A phenylalanine, on a loop just beyond the end of a helix, marked this site on the ribonuclease P protein component from Thermodesulfobacteriota. Around it lay a patch of nonpolar side chains, bordered by polar residues and an arginine-rich tail.

The target sequence was: MGFKLPKTALLRNPAQYSVVYRQGKRLRGAHFSLIYIDNDYGFNRLGISVHGVKKAVLRNRMKRIIREFFRLHRDFLPPGKDIVFAVRKECALKNPHEISVAVANAVHNSLPNKNGRRR

The starting binder, a nanobody, was: QVKLEESGGGSVQTGGSLRLTCAASGRTSGIHLVGWFRQAPGKEREFVSGILLVNGRTGYADSVKGRFTISRDNAKNTVDLQMNSLKPEDTAIYYCAAAKLLYLTDREGYYRYWGQGTQVTVSS

A model of the two together, with the target as the first chain:
């Protein structure tokens, strides 16, 4: 069962990406970096940038996989964030589940170890 | 609609062990974070432990670290809390809670689904 990701949940133009890149908090993962900043909309918006991949079909497949991940997991960060996946050319993740594991690892690696919790 | 059921509560002497199980049923798609909270009489509910189902990462409150172990069985849709070296101050109602987040948190307000709780009593 699926519902479509509305276009309002996507970053669409270069200015939106530029703000995120310049001011966003960066979470480094093995396959991509997540870069995010607060927005004024109260819901999460997705941007995808695939670097160093020459074939358009491969870039578009990766974007489709990440959009499907986001469609299934909009709440993976607290709401109200503009979020860019900066995908490395070596990324070979194949499905939304693998994206979710990679995201969980990237978020975990970026949180400081705190008293009473294992991070 | 997600349903969480706790089991394994009961009475035990100081130094004893109990194992709690949280079983999830219904529409569990997108549930990635499971935590245990507890509430002793007259006290605020507090975080005990949490686990991310996608990668197995765990977290613990200082008061239980080294004594409690959280684990998952994704095939059974269960999360267990093994409680060893129990003390009278561990006496509480223990609640299973779940969220769609892909990160650990001890903030109960981020957990959207809650079980009914199970009593754990540790006697002197």
């Amino acid at each position: 069962m699926g519902f479509k990701l509305p276009k309002t949940a996507l970053l669409r133009n270069p200015a939106q990406y530029s703000v995120v890149y310049r001011q966003g908090k960066r979470l480094r993962g093995a396959h991509f970096s997540l870069i995010y900043i607060d927005n004024d909309y109260g819901f999460n918006r997705l941007g995808i940038s695939v670097h160093g991949v020459k074939k358009a079909v491969l870039r578009n497949r990766m974007k489709r996989i990440i959009r499907e991940f986001f469609r299934l997991h909009r709440d993976f960060l607290p709401p109200g964030k503009d979020i860019v996946f900066a995908v490395r050319k070596e990324c070979a993740l194949k499905n939304p589940h693998e994206i979710s594991v990679a995201v969980a690892n990237a978020v975990h690696n970026s949180l400081p170890n705190k008293n009473g919790r294992r991070r | 609609q997600v349903k969480l059921e706790e089991s394994g509560g009961g009475s035990v002497q100081t130094g004893g062990s109990l194992r709690l199980t949280c079983a999830a049923s219904g529409r569990t798609s997108g549930i990635h974070l499971v935590g245990w909270f507890r509430q002793a009489p007259g006290k605020e509910r507090e975080f005990v432990s949490g686990i991310l189902l996608v990668n197995g990462r765990t977290g613990y409150a200082d008061s239980v670290k080294g004594r409690f172990t959280i684990s998952r069985d994704n095939a059974k849709n269960t999360v267990d809390l093994q409680m060893n070296s129990l003390k009278p101050e561990d006496t509480a109602i223990y609640y299973c809670a779940a969220a769609k987040l892909l990160y650990l948190t001890d903030r109960e307000g981020y957990y959207r689904y809650w079980g009914q709780g199970t009593q754990v009593t540790v006697s002197s």

Numbering runs sequentially along each chain and follows no antibody scheme. All structures were computer models, and the effects on binding were predicted from those modelled interfaces, not measured.

At the outset, the binder's CDR3 laid L102 and Y103 across the nonpolar patch around target F76, while its D106 paired with target R117. From CDR1 and CDR2, H32, N55 and R57 hydrogen-bonded to target H73, N105 and H108, respectively. Each variant carried one change and was compared with the baseline, the best design up to that point.

As far as predicted binding went, N55->W in CDR2 was detrimental. The asparagine had hydrogen-bonded to N105 on a target helix, whereas the tryptophan variant could not be placed reliably. A large indole was probably a poor substitute for a small amide here.

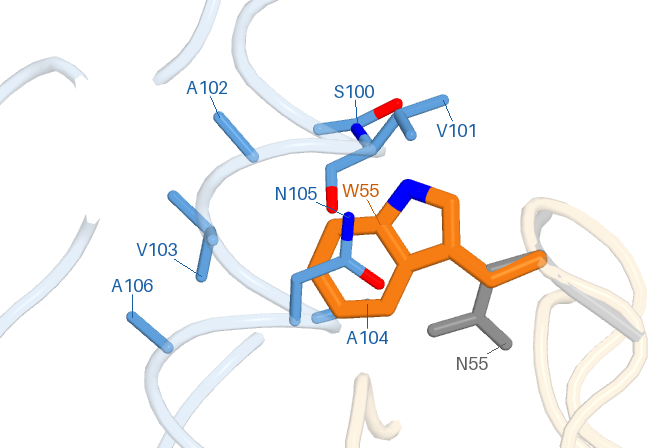
N55->W laid onto the earlier pose near target A104 and N105, with the old side chain gray, the new one orange and target residues blue. Each close-up shows one of several predicted models, with close polar atoms joined by dashes; a bond that most other predictions lack is treated as absent in the text.

When N55->L was assessed, the binder underperformed the baseline in the prediction, and its position on the target was uncertain. Leucine is close to asparagine in size but cannot hydrogen-bond through its side chain, which suggested that the polar link to target N105 mattered.

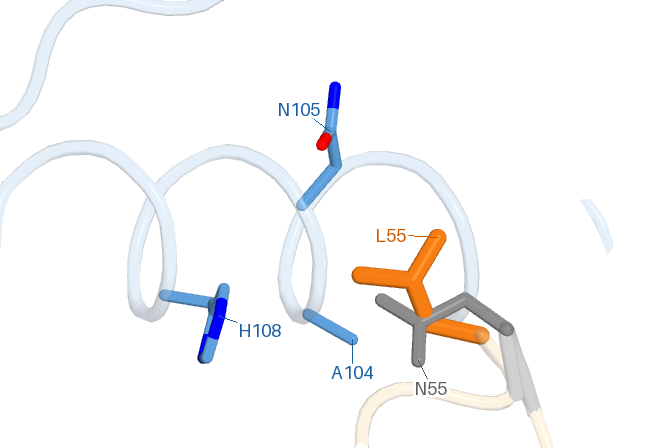
N55->L beside target A104, N105 and H108.

As for R57->I in CDR2, the binder ended up binding better in the model. Arginine had both hydrogen-bonded to target H108 and rested against it; isoleucine kept only the nonpolar contact. A compact side chain may have covered the ring at less cost than a flexible cation on an already basic target. This variant became the baseline.

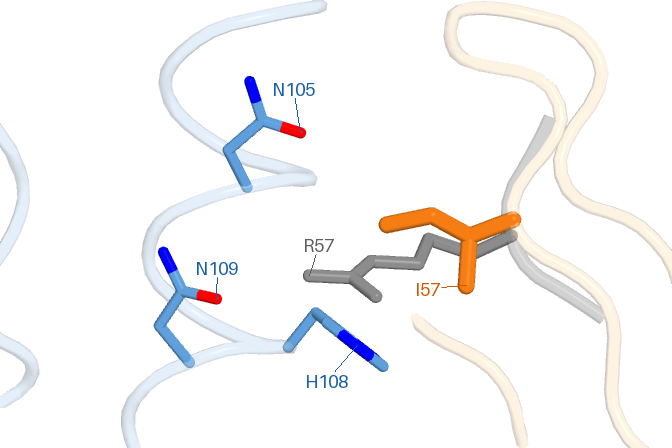
R57->I near target N105, H108 and N109.

L104->V, applied to CDR3, yielded a far tighter predicted binder and was carried forward. Leucine had only grazed target R118, but valine lay against target R117, and its backbone hydrogen-bonded to that of R118. Binder F47 also gained contact with target R117 and binder Y60 formed backbone hydrogen bonds with target N115, while binder V54 left target V101. The shorter side chain seemed to let the tail settle closer.

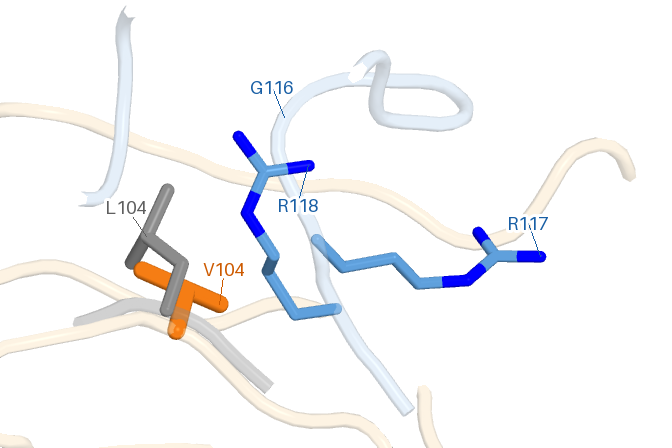
L104->V alongside target G116, R117 and R118.

For modelled binding, Y110->D in CDR3 was detrimental. The tyrosine had leaned on target P78, a common pairing of aromatic and proline rings, and aspartate found no lasting partner. The bonds from binder Y60 to target N115 disappeared too, so the cost may have extended beyond the proline.

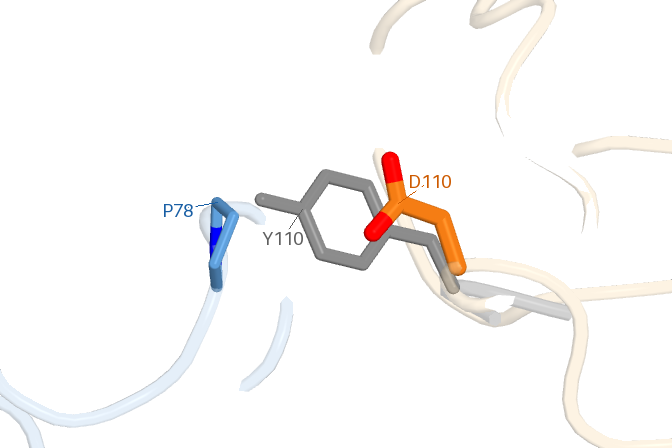
Y110->D next to target P78.

With Y103->L in CDR3, the binder was predicted to fall far short of the baseline. Tyrosine had spanned target L77, P78, V107 and R118, of which leucine reached only V107. Binder Y60 and D62 also lost their hydrogen bonds to target N115. Nonpolar character was apparently insufficient without the breadth of the ring.

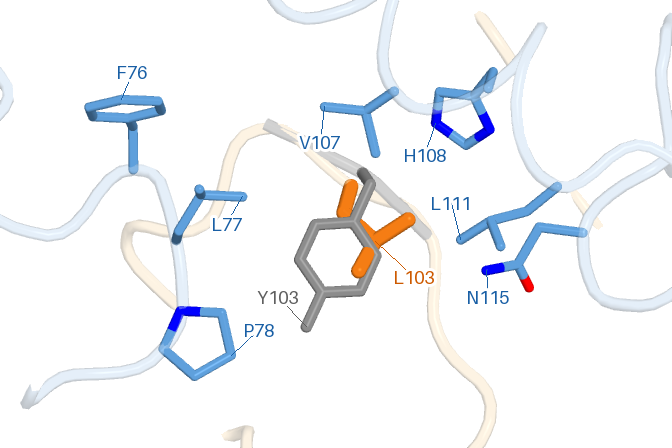
Y103->L among target L77, P78, V107 and their neighbors.

After L101->N in CDR3, the binder ended up with much weaker predicted binding. Leucine had covered target L77 and P78, whereas asparagine merely brushed target D75. Binder Y103 picked up contact with target F76, but this evidently did not repay the loss of a nonpolar cover for the loop.

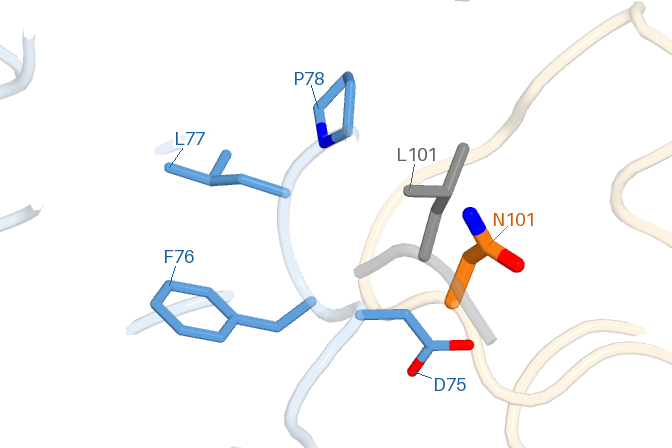
L101->N facing target D75, F76, L77 and P78.

Y103->K gave a far looser binder in the calculation. Like leucine, lysine retained only target V107 from the tyrosine's partners. Binder V54 gained contact with target S100 and V101, but binder F47 and Y60 lost their hold on the tail. A narrow, charged chain seemed no better suited to this broad surface.

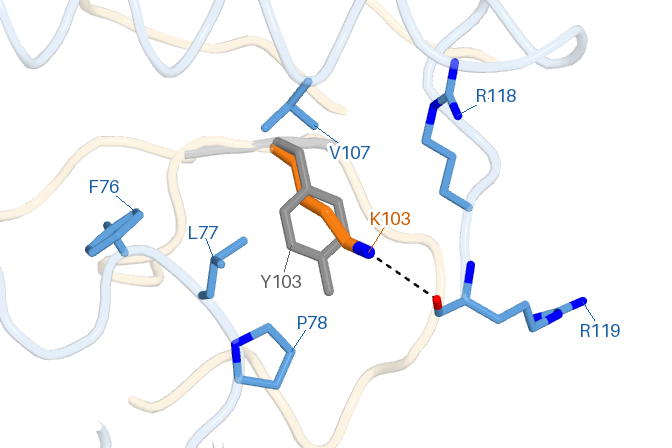
Y103->K near target L77, P78, V107 and R118.

In terms of expected binding, L102->E in CDR3 was severely detrimental. The leucine had nestled among target F69, F76, S100 and V103, with a backbone hydrogen bond to F76. With glutamate, no dependable arrangement of the complex emerged, probably because a carboxylate is costly to strip of water in so nonpolar a pocket.

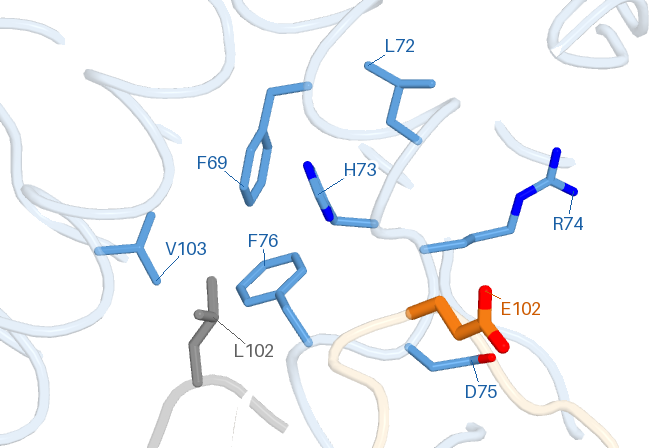
L102->E laid onto the earlier pose, near target F69, F76 and V103.

On assessment of H32->N in CDR1, the binder outperformed the baseline in the model, and the change was kept. Histidine had both pressed against target H73 and hydrogen-bonded to it; asparagine preserved just the hydrogen bond. The smaller amide may have fitted more easily, although the contacts alone did not explain the gain.

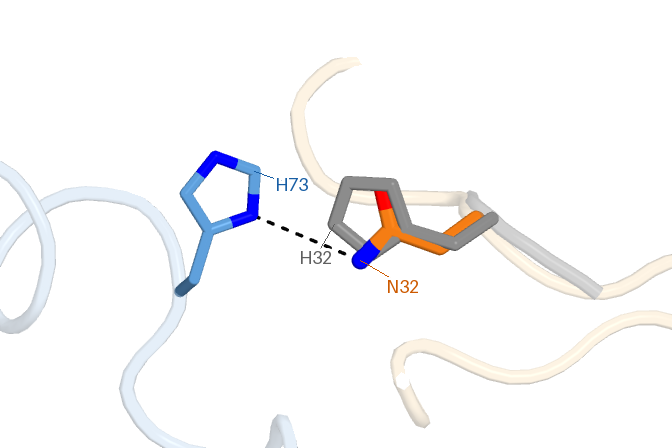
H32->N opposite target H73.

As for I57->H, the binder was predicted to bind worse. Histidine kept the contact with target H108, added a hydrogen bond to it and reached target N105. Despite these additions it trailed isoleucine, as arginine had, suggesting that this position favored a nonpolar surface over a polar partner for H108.

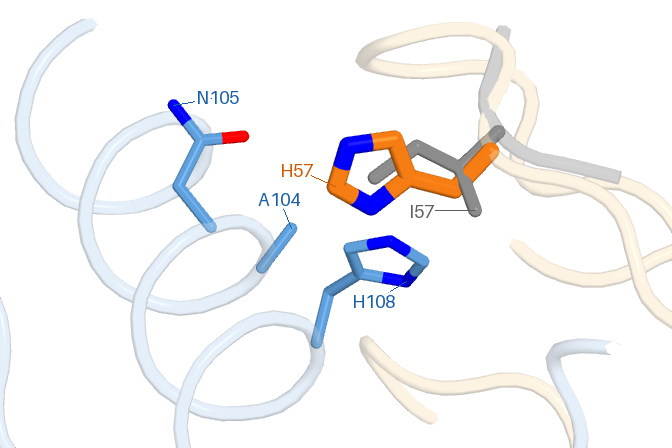
I57->H beside target A104, N105 and H108.

G30->Q in CDR1 produced a much looser modelled binder. Glycine had lain at the fringe of target L72 and H73, and glutamine made no persistent contact. CDR3 contacts shifted: binder K100 traded target D75 for the backbone of L72, binder L102 and Y103 gained target H73 and F76, respectively, and binder L101 left target L77 and P78. Glycine's small size or backbone freedom may have supported the original fit.

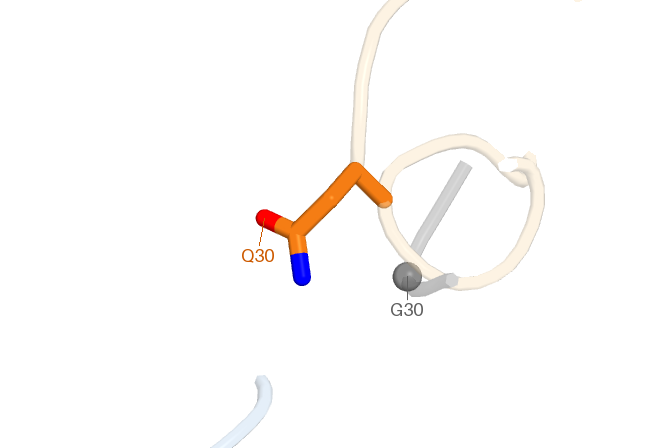
G30->Q with the old binder laid onto the new pose and no target residue close enough to be drawn.

As far as computed binding went, L101->V was neutral, and the baseline stood. Valine maintained the contacts with target L77 and P78 and added F76, while binder R112 formed a salt bridge with target D75. A smaller aliphatic group apparently served as well as leucine, though the added contacts brought no clear advantage.

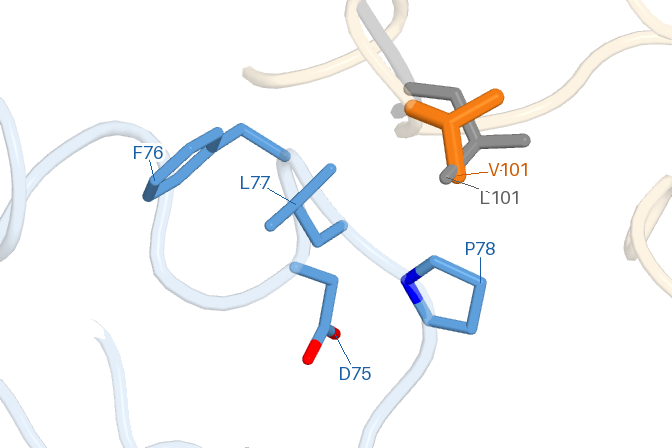
L101->V against target D75, F76, L77 and P78.

With L102->D, the binder greatly underperformed the baseline in the prediction. Leucine had filled the pocket formed by target F69, F76, S100, V103 and A104, and the aspartate variant had no well-defined placement. The shorter acid thus fared like glutamate, consistent with a pocket intolerant of negative charge.

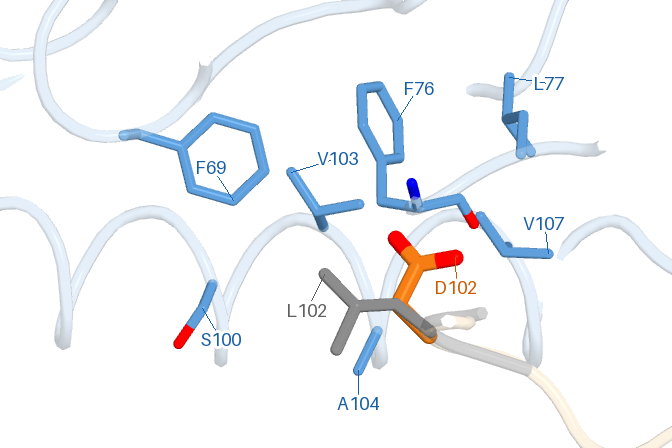
L102->D laid onto the earlier pose, among target F69, F76, V103 and A104.

After K100->Y in CDR3, the binder was expected to bind about as well as before, and the change was not adopted. Tyrosine lay against target D75, as lysine had, and also reached target M1. Binder R112 gained a salt bridge with target D75, while binder D106 no longer rested against target R119. The lysine's charge seemed dispensable, perhaps because the arginine could compensate.

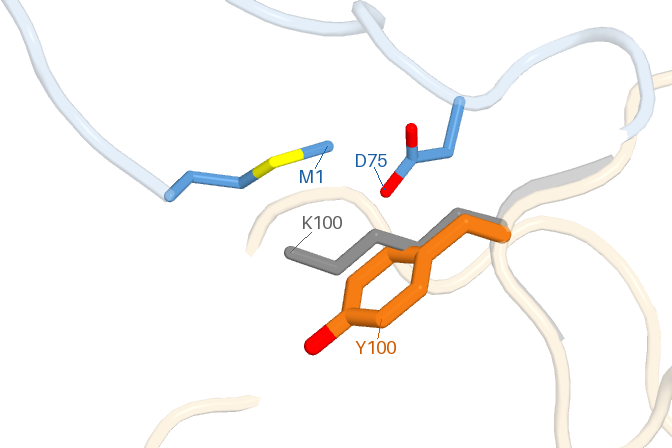
K100->Y with target M1 and D75.

V54->L, applied to CDR2, yielded a far weaker predicted binder. Valine had only skimmed target S100, V101 and A104, yet with leucine the model could not settle on a binding mode. There may have been too little room beside the helix for a longer side chain.

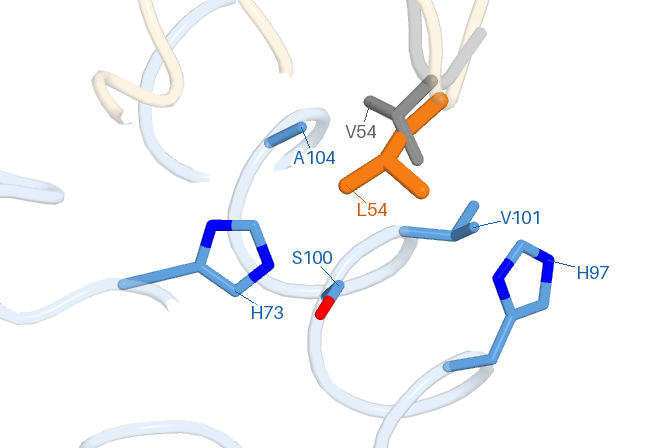
V54->L near target S100, V101 and A104.

For predicted binding, L101->Y was strongly detrimental. Tyrosine still covered target L77 and P78 and extended to D75, but binder K100 lost its contact with target D75 and binder D106 lost its salt bridge to target R119. Since valine had been tolerated, the bulkier ring plausibly disturbed the surrounding fit.

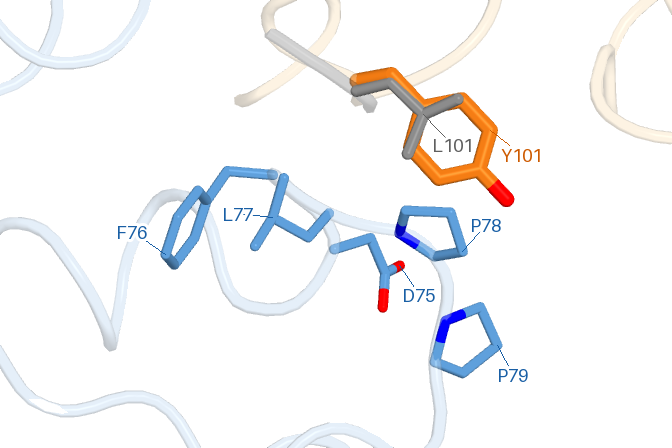
L101->Y along the target loop from D75 to P79.

When N55->Y was assessed, the modelled binder fell far below the baseline. The asparagine's hydrogen bond to target N105 gave way to a complex with no trustworthy geometry. As with tryptophan and leucine, a more hydrophobic residue seemed unable to replace the small amide.

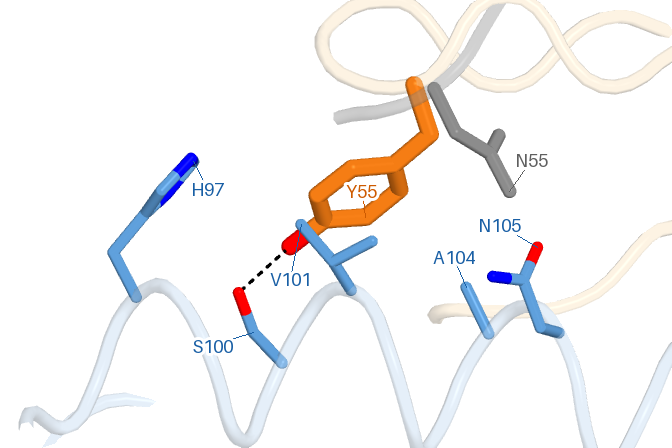
N55->Y near target V101, A104 and N105.

The best design overall combined R57->I, L104->V and H32->N. It was predicted to bind far better than the starting nanobody, and its interface was modelled with confidence.

Its sequence was: QVKLEESGGGSVQTGGSLRLTCAASGRTSGINLVGWFRQAPGKEREFVSGILLVNGITGYADSVKGRFTISRDNAKNTVDLQMNSLKPEDTAIYYCAAAKLLYVTDREGYYRYWGQGTQVTVSS

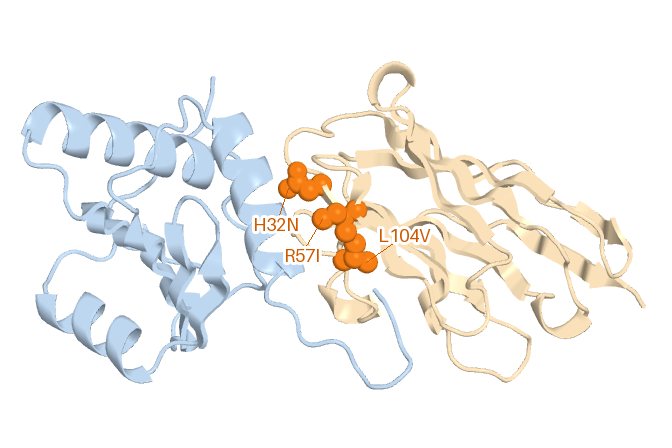
The final complex, with the target pale blue, the binder pale orange and the side chains that differ from the start as orange spheres.

Taken together, the predictions favored a nonpolar CDR3 core of closely matched shapes: leucine at binder position 102 in the pocket by target F69 and F76, tyrosine at 103 across target L77, P78 and V107, leucine or valine at 101 over the same loop, and tyrosine at 110 against target P78. Around that core they favored asparagines at binder positions 32 and 55 for target H73 and N105, and isoleucine at 57 against target H108. Near the basic tail, valine was preferred to leucine at binder position 104, although its contacts there were not evident in the final model, where binder D106 paired with target R117 and R119. Binder position 100 accepted lysine or tyrosine.

The predictions disfavored charge at binder positions 102, 103 and 110, loss of the ring at 103, a polar or aromatic residue at 101, hydrophobic replacements at 55, and added bulk at 30 or 54. Extra hydrogen bonds or contacts did not by themselves improve modelled binding, and each change that was kept made a side chain smaller.